Antibody substitutions at a helical surface of Se29

The starting design was an antibody Fv set against a helical surface of Se29, from Alphabaculovirus. Its binding effects and structures, like those of every variant here, were computed and would need experiments to confirm them.

Target: MNDVVEALTLAQIFTSLRLYHRAISCYNLAVHFFNLLKAHKQLDGSIIKMIDEKILKCVKKCQKLKNTIFINQSTKHYNQSTKQIFTLL

Starting design: VH: EVQLVESGGGLIQPGGSLRLSCVVSGFTSPPDWMSWIRQAPGKGLEWVSVILLENNIYYADSVKGRFTISRDSSQNTLYLQMNSLRAEDTAVYYCARKDHRLYAWGQGTLVTVSS VL: DIQMTQSPSPLSASVGDRVTITCQASQDVDDDLNWYQQKPGKAPKLLIHDATSLQAGVPSRFSGSGSGTDFTFTISSLQPEDIATYYCQQLNSIPFTFGGGTKVEIK

Predicted complex (target, then binder):
């Protein structure tokens, strides 16, 4: 549980900092930890449904971030490369 | 342009099995998710199954335990293995592929389950 | 499961009319709602995603509004080529349920 919360918190921070590739990585990591919880716990159906809803929201967040990256690359505003610098770090 | 082509439909007796394929062409990036949707003759659309980014797999209750979704990302192919088929599984089966820009559907393949 | 209720069904209108279709979810689905057009013998085509966002290449006479449980799809001026069945689908919770469809016909 702590691992999921940390991953989601970092995803939001990286999104606010426009570090979109890192935000996507954190959402993917959150999905991974959710899957570990489902695999290693004998959870009741209502909790599994709640986890599945959270997984889906992470996937949708990733879709929106990937679209943002695509749009930004298409405009090619080189002077806005603070995001690109953070991506390279 | 992105094209999805379903195949493997046909006529089968109740209790039989079929394997559907959906081949995606004209696009090289991985999908965010891929899904199967079906439409019984003269009826509305029904979601069947989805495979998500981390290979999370979900099914409609009506097909759980009988259908298996899978994909081969190296060939951009989605599969639906359908076992223990029933008359109520008779439908046109569509595959659909979502990425960050598009949500593309195939033309469908007809599955008829009848004695 | 989240039930999606569409109305009206069917719907008859004249060319040039404003057409409004509603979709009600049994639970809050945020803006996770798509609208599709399906013409006879064809696959569904996405028109509106995320409740209000027009898909690229879709004519501007199509629009969507709403969030939560009550959603509206509008054709501002019905054209002959808009004869189709329209479906909503929620993508908030598995299973991703569709509405029952609204067949739009020309009087």

Numbering is sequential along each chain; antibody residues are marked VH or VL, and unmarked residues belong to the target. VH Trp33 lay against Leu56 and Val59, with VL Phe96 also on Leu56. In CDR-H2, VH Glu54 touched Val31, VH Asn56 hydrogen-bonded to Asn35, and VH Tyr58 to Asp52. VH Asp32 formed a salt bridge with Lys66 and VL Asp32 with Lys60, while CDR-H3 reached Asn67 and Phe70. Each design was made from, and compared with, the best so far, the incumbent.

1. VH W33L with VL D32Y was predicted to weaken binding. In CDR-H1, the indole had covered Leu56 and Val59, whereas leucine only grazed Gln63. In CDR-L1, tyrosine lay along Lys60 and Lys64 but could not replace aspartate's salt bridge. Lost hydrophobic cover or lost charge pairing could each have been responsible.

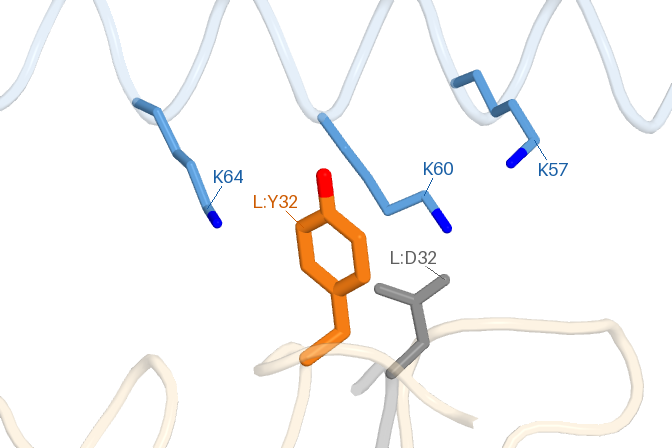
VL D32Y near Lys57, Lys60 and Lys64, with the old side chain gray, the new one orange and target residues blue. The close-ups each come from a single predicted structure, whose polar contacts are dashed; the text counts only contacts that most of the models share.

2. With VH D32L and VH N56W, predicted affinity fell sharply. Hydrophobic side chains replaced the partners of Lys66 and Asn35, in CDR-H1 and CDR-H2 respectively. The complex could not be modelled reliably, so their new contacts were unknown.

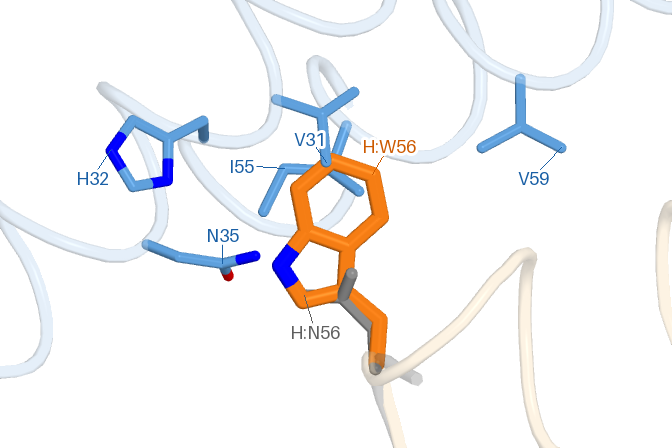
VH N56W, laid onto the earlier design's pose, with Val31, His32, Asn35, Ile55 and Val59.

3. The combination of VH D32T and VL D32W was predicted to be harmful. Threonine hydrogen-bonded to Gln63, and tryptophan rested against Lys60 and Lys64, but the aspartates' salt bridges to Lys66 and Lys60 were gone. Neutral contacts seemed a poor exchange on this lysine-rich surface.

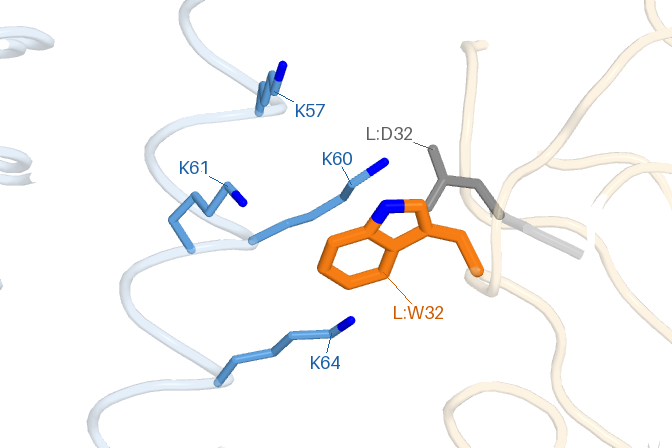
VL D32W with Lys57, Lys60, Lys61 and Lys64.

4. Predicted affinity was lower with VH N56V and VL I94A. Valine met Ile55 but gave up the hydrogen bond to Asn35. In CDR-L3, alanine just brushed Leu56, where isoleucine had held no consistent contact. VH His100 also slipped off Asn67 and Phe70, so the cost may have been spread across the interface.

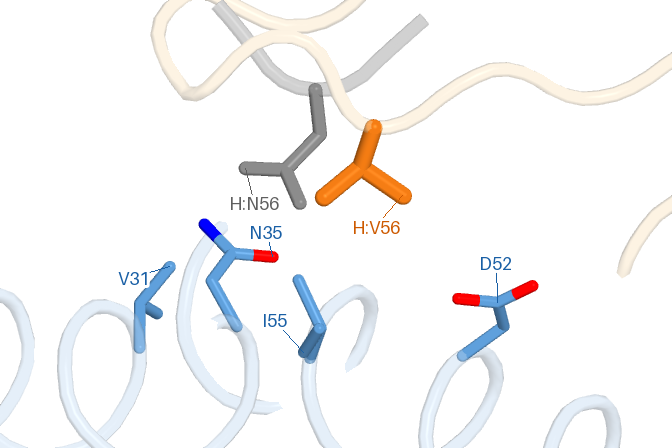
VH N56V with Val31, Asn35, Asp52 and Ile55.

5. VL D30Q was predicted to be neutral, and the starting design remained the incumbent. Neither side chain at this CDR-L1 position engaged the target steadily, which probably made its charge dispensable.

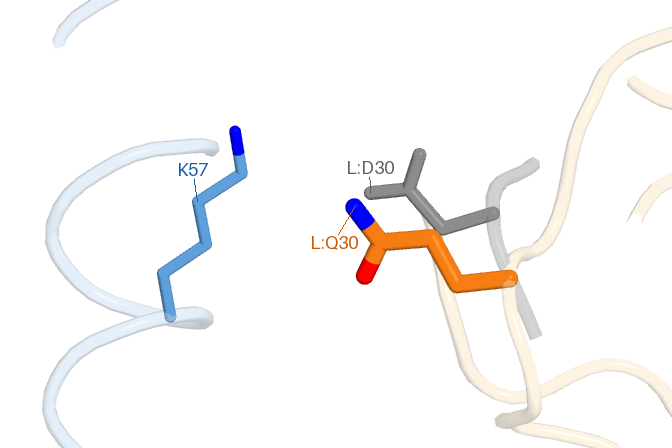
VL D30Q shown with Lys57.

6. VH Y58W was predicted to strengthen binding and was carried forward. Tryptophan preserved tyrosine's hydrogen bond and packing with Asp52 and also reached Leu56. An indole can donate a hydrogen bond while covering more hydrophobic surface, which plausibly suited these neighboring residues. A salt bridge from VL Asp31 to Lys64 appeared too, but it had also appeared in unfavorable designs.

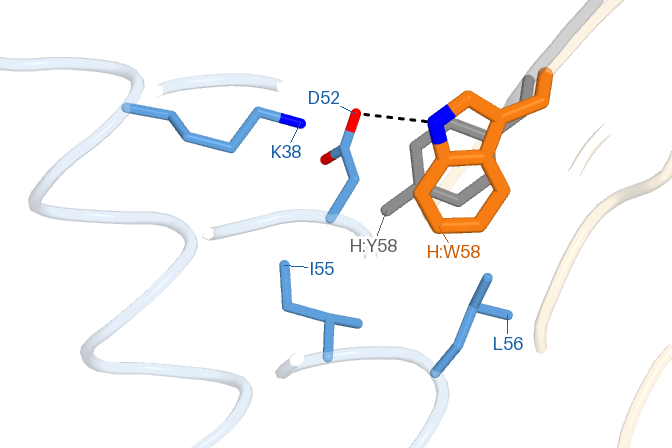
VH Y58W with Lys38, Asp52, Ile55 and Leu56.

7. Predicted affinity decreased with VH W58N and VL D32E. Glutamate retained the salt bridge to Lys60, whereas asparagine scarcely reached Asp52 and lost the indole's hydrogen bond and its contact with Leu56. That made the VH substitution the likelier cause, although it was not tested alone.

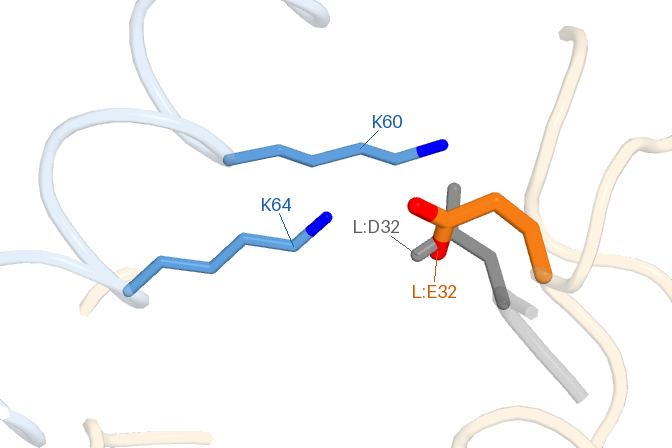
VL D32E with Lys60 and Lys64.

8. VH D32S together with VH N56F was predicted to be strongly deleterious. Serine hydrogen-bonded to Gln63 but left Lys66 without its salt bridge, and phenylalanine traded the bond to Asn35 for packing on Val31 and Val59. The antibody shifted, and VH Trp58 lost Asp52. As in design 2, the original polar pair may have helped hold the pose.

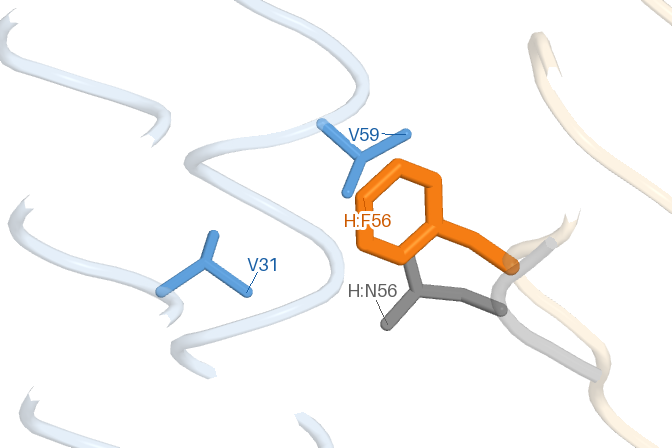
VH N56F with Val31 and Val59, the old binder laid onto the new pose.

9. Predicted affinity increased with VH Y103E and VL L91D, and this design became the incumbent. The CDR-L3 leucine had offered Lys60 only a backbone hydrogen bond; aspartate lay against the lysine and formed a salt bridge. VH Trp33 also gained packing on Leu56, Lys60 and Gln63. The new charge pair was the most direct explanation, but the CDR-H3 substitution, out of steady contact before and after, could have contributed indirectly.

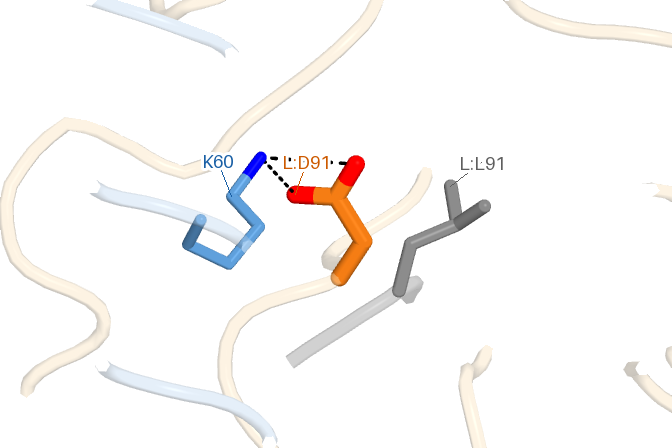
VL L91D with Lys60.

10. VH H100Y with VL S53T left predicted affinity essentially unchanged, and neither was kept. Tyrosine in CDR-H3 reproduced histidine's packing on Lys66 and Phe70 and its backbone hydrogen bond to Asn67. In CDR-L2, threonine merely skimmed Asn67, where serine had made no lasting contact.

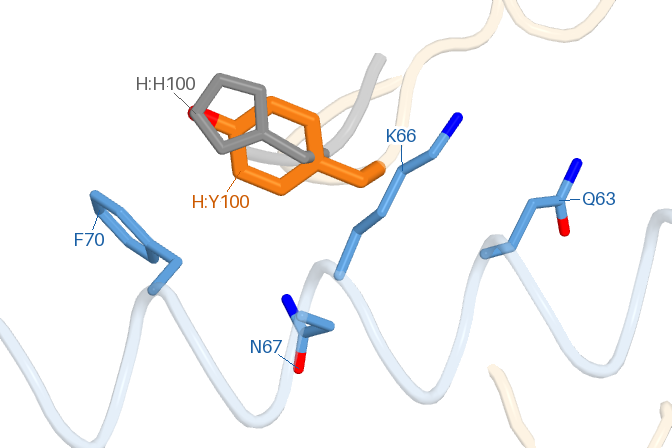
VH H100Y with Gln63, Lys66, Asn67 and Phe70.

11. The pairing of VH D32L and VL D50V was predicted to weaken binding. Leucine packed against Val59 and Gln63 but forfeited the salt bridge to Lys66. Valine in CDR-L2 stayed against Lys64 but lost aspartate's bridge to Lys60. VH Trp58 also left Leu56. Again, nonpolar packing apparently failed to make up for charge pairing.

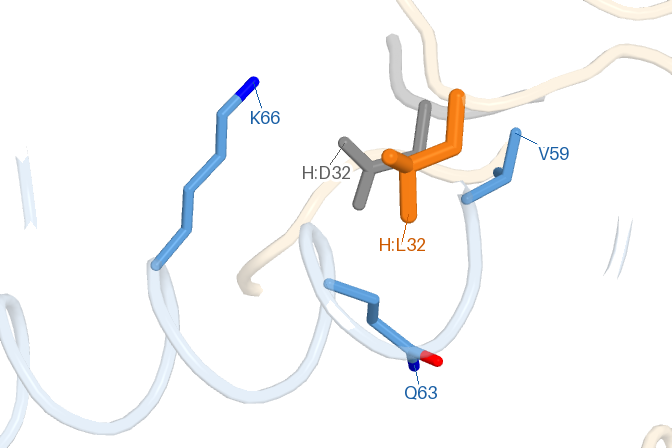
VH D32L with Val59, Gln63 and Lys66.

12. VH R101I and VL H49Y were together predicted to be harmless, and the incumbent stood. Isoleucine in CDR-H3 leaned on Phe70 as arginine had, suggesting that this contact needed no positive charge. The framework tyrosine, like the histidine before it, made only glancing contact with Asn67.

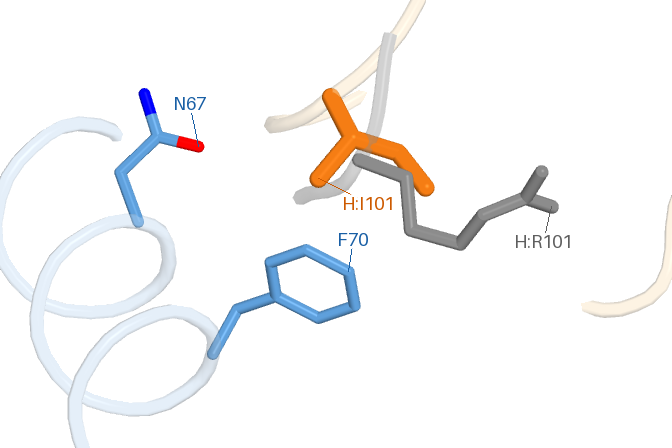
VH R101I with Asn67 and Phe70.

13. Predicted affinity was higher with VH H100Y and VL P95Q, and both were carried forward. Tyrosine again made the same contacts as histidine. Neither proline nor glutamine held the target, but neighboring VL Ile94 moved from Leu56 to Asp52 and Glu53, gaining a backbone hydrogen bond to Glu53. Given design 10, removing proline may have mattered more, by letting CDR-L3 resettle, though no design isolated it.

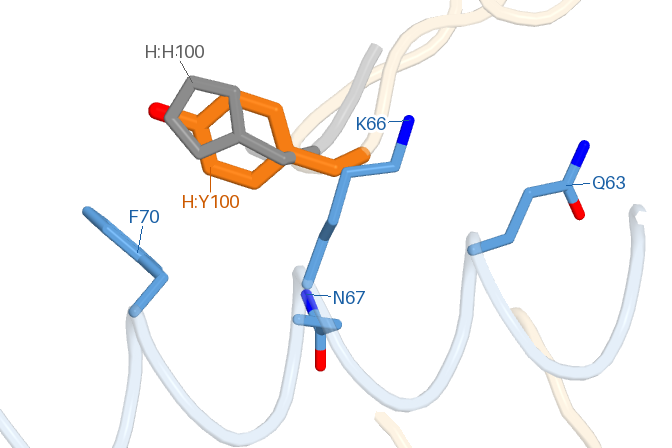
VH H100Y beside Gln63, Lys66, Asn67 and Phe70.

14. VH W58Y with VH R101I was predicted to be deleterious. Tyrosine kept the hydrogen bond to Asp52 but lacked the indole's reach to Ile55 and Leu56. Isoleucine settled on Asn67 rather than Phe70, and VH Tyr100 lost its backbone bond to Asn67. Designs 6 and 12 pointed to the loss of tryptophan as the likelier cause.

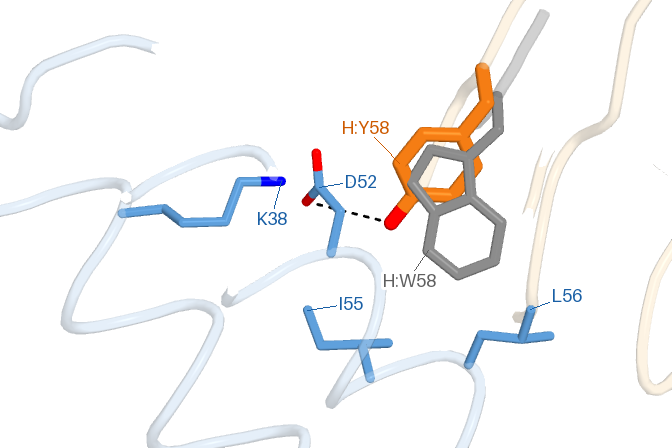
VH W58Y with Lys38, Asp52, Ile55 and Leu56.

15. VH Y100N was predicted to be neutral and was not retained. Asparagine only brushed Lys66, Asn67 and Phe70, which tyrosine had engaged, while VH Arg101 picked up a hydrogen bond and packing with Asn67. Either that compensated, or the ring had contributed little.

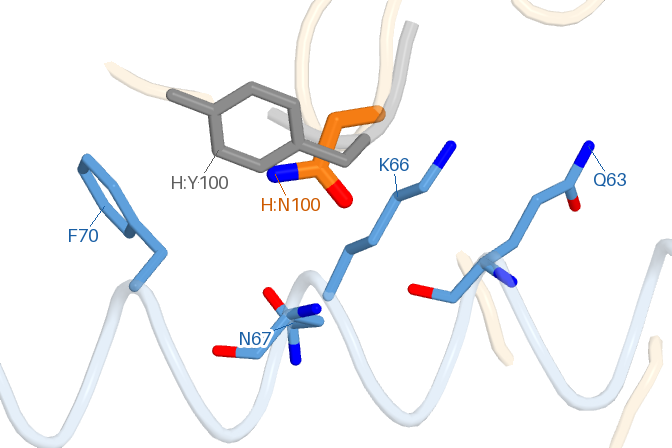
VH Y100N with Gln63, Lys66, Asn67 and Phe70.

Design 13 was the best overall, with a confidently modelled interface and much higher predicted affinity than the start. It carried VH Y58W, H100Y and Y103E, and VL L91D and P95Q.

Final design: VH: EVQLVESGGGLIQPGGSLRLSCVVSGFTSPPDWMSWIRQAPGKGLEWVSVILLENNIWYADSVKGRFTISRDSSQNTLYLQMNSLRAEDTAVYYCARKDYRLEAWGQGTLVTVSS VL: DIQMTQSPSPLSASVGDRVTITCQASQDVDDDLNWYQQKPGKAPKLLIHDATSLQAGVPSRFSGSGSGTDFTFTISSLQPEDIATYYCQQDNSIQFTFGGGTKVEIK

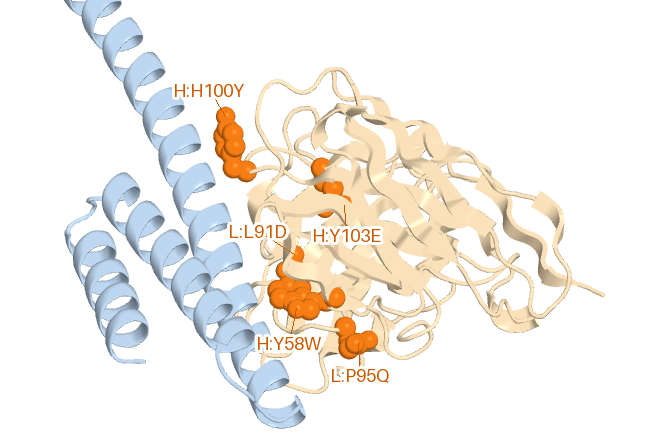
The whole final complex, with the target pale blue, the binder pale orange and side chains that differ from the start as orange spheres.

The predictions favored carboxylates facing the target's lysines: VL Asp32, Asp50 and Asp91 around Lys60, VL Asp31 and Asp32 at Lys64, and VH Asp32 at Lys66. They also favored large aromatics over Ile55, Leu56 and Val59, supplied by VH Trp33 and VH Trp58, with the latter also hydrogen-bonding to Asp52. That substitution was the only gain traced to a single residue. A small polar partner for Asn35, as in VH Asn56, appeared preferable, and a proline-free VL 95 may have helped CDR-L3 reach Glu53. VL 30 and VH 100 were tolerant, and VH 101 possibly so. The predictions argued against shrinking either tryptophan, making VH 56 hydrophobic, or neutralizing the salt-bridging aspartates, although these warnings rested on paired substitutions.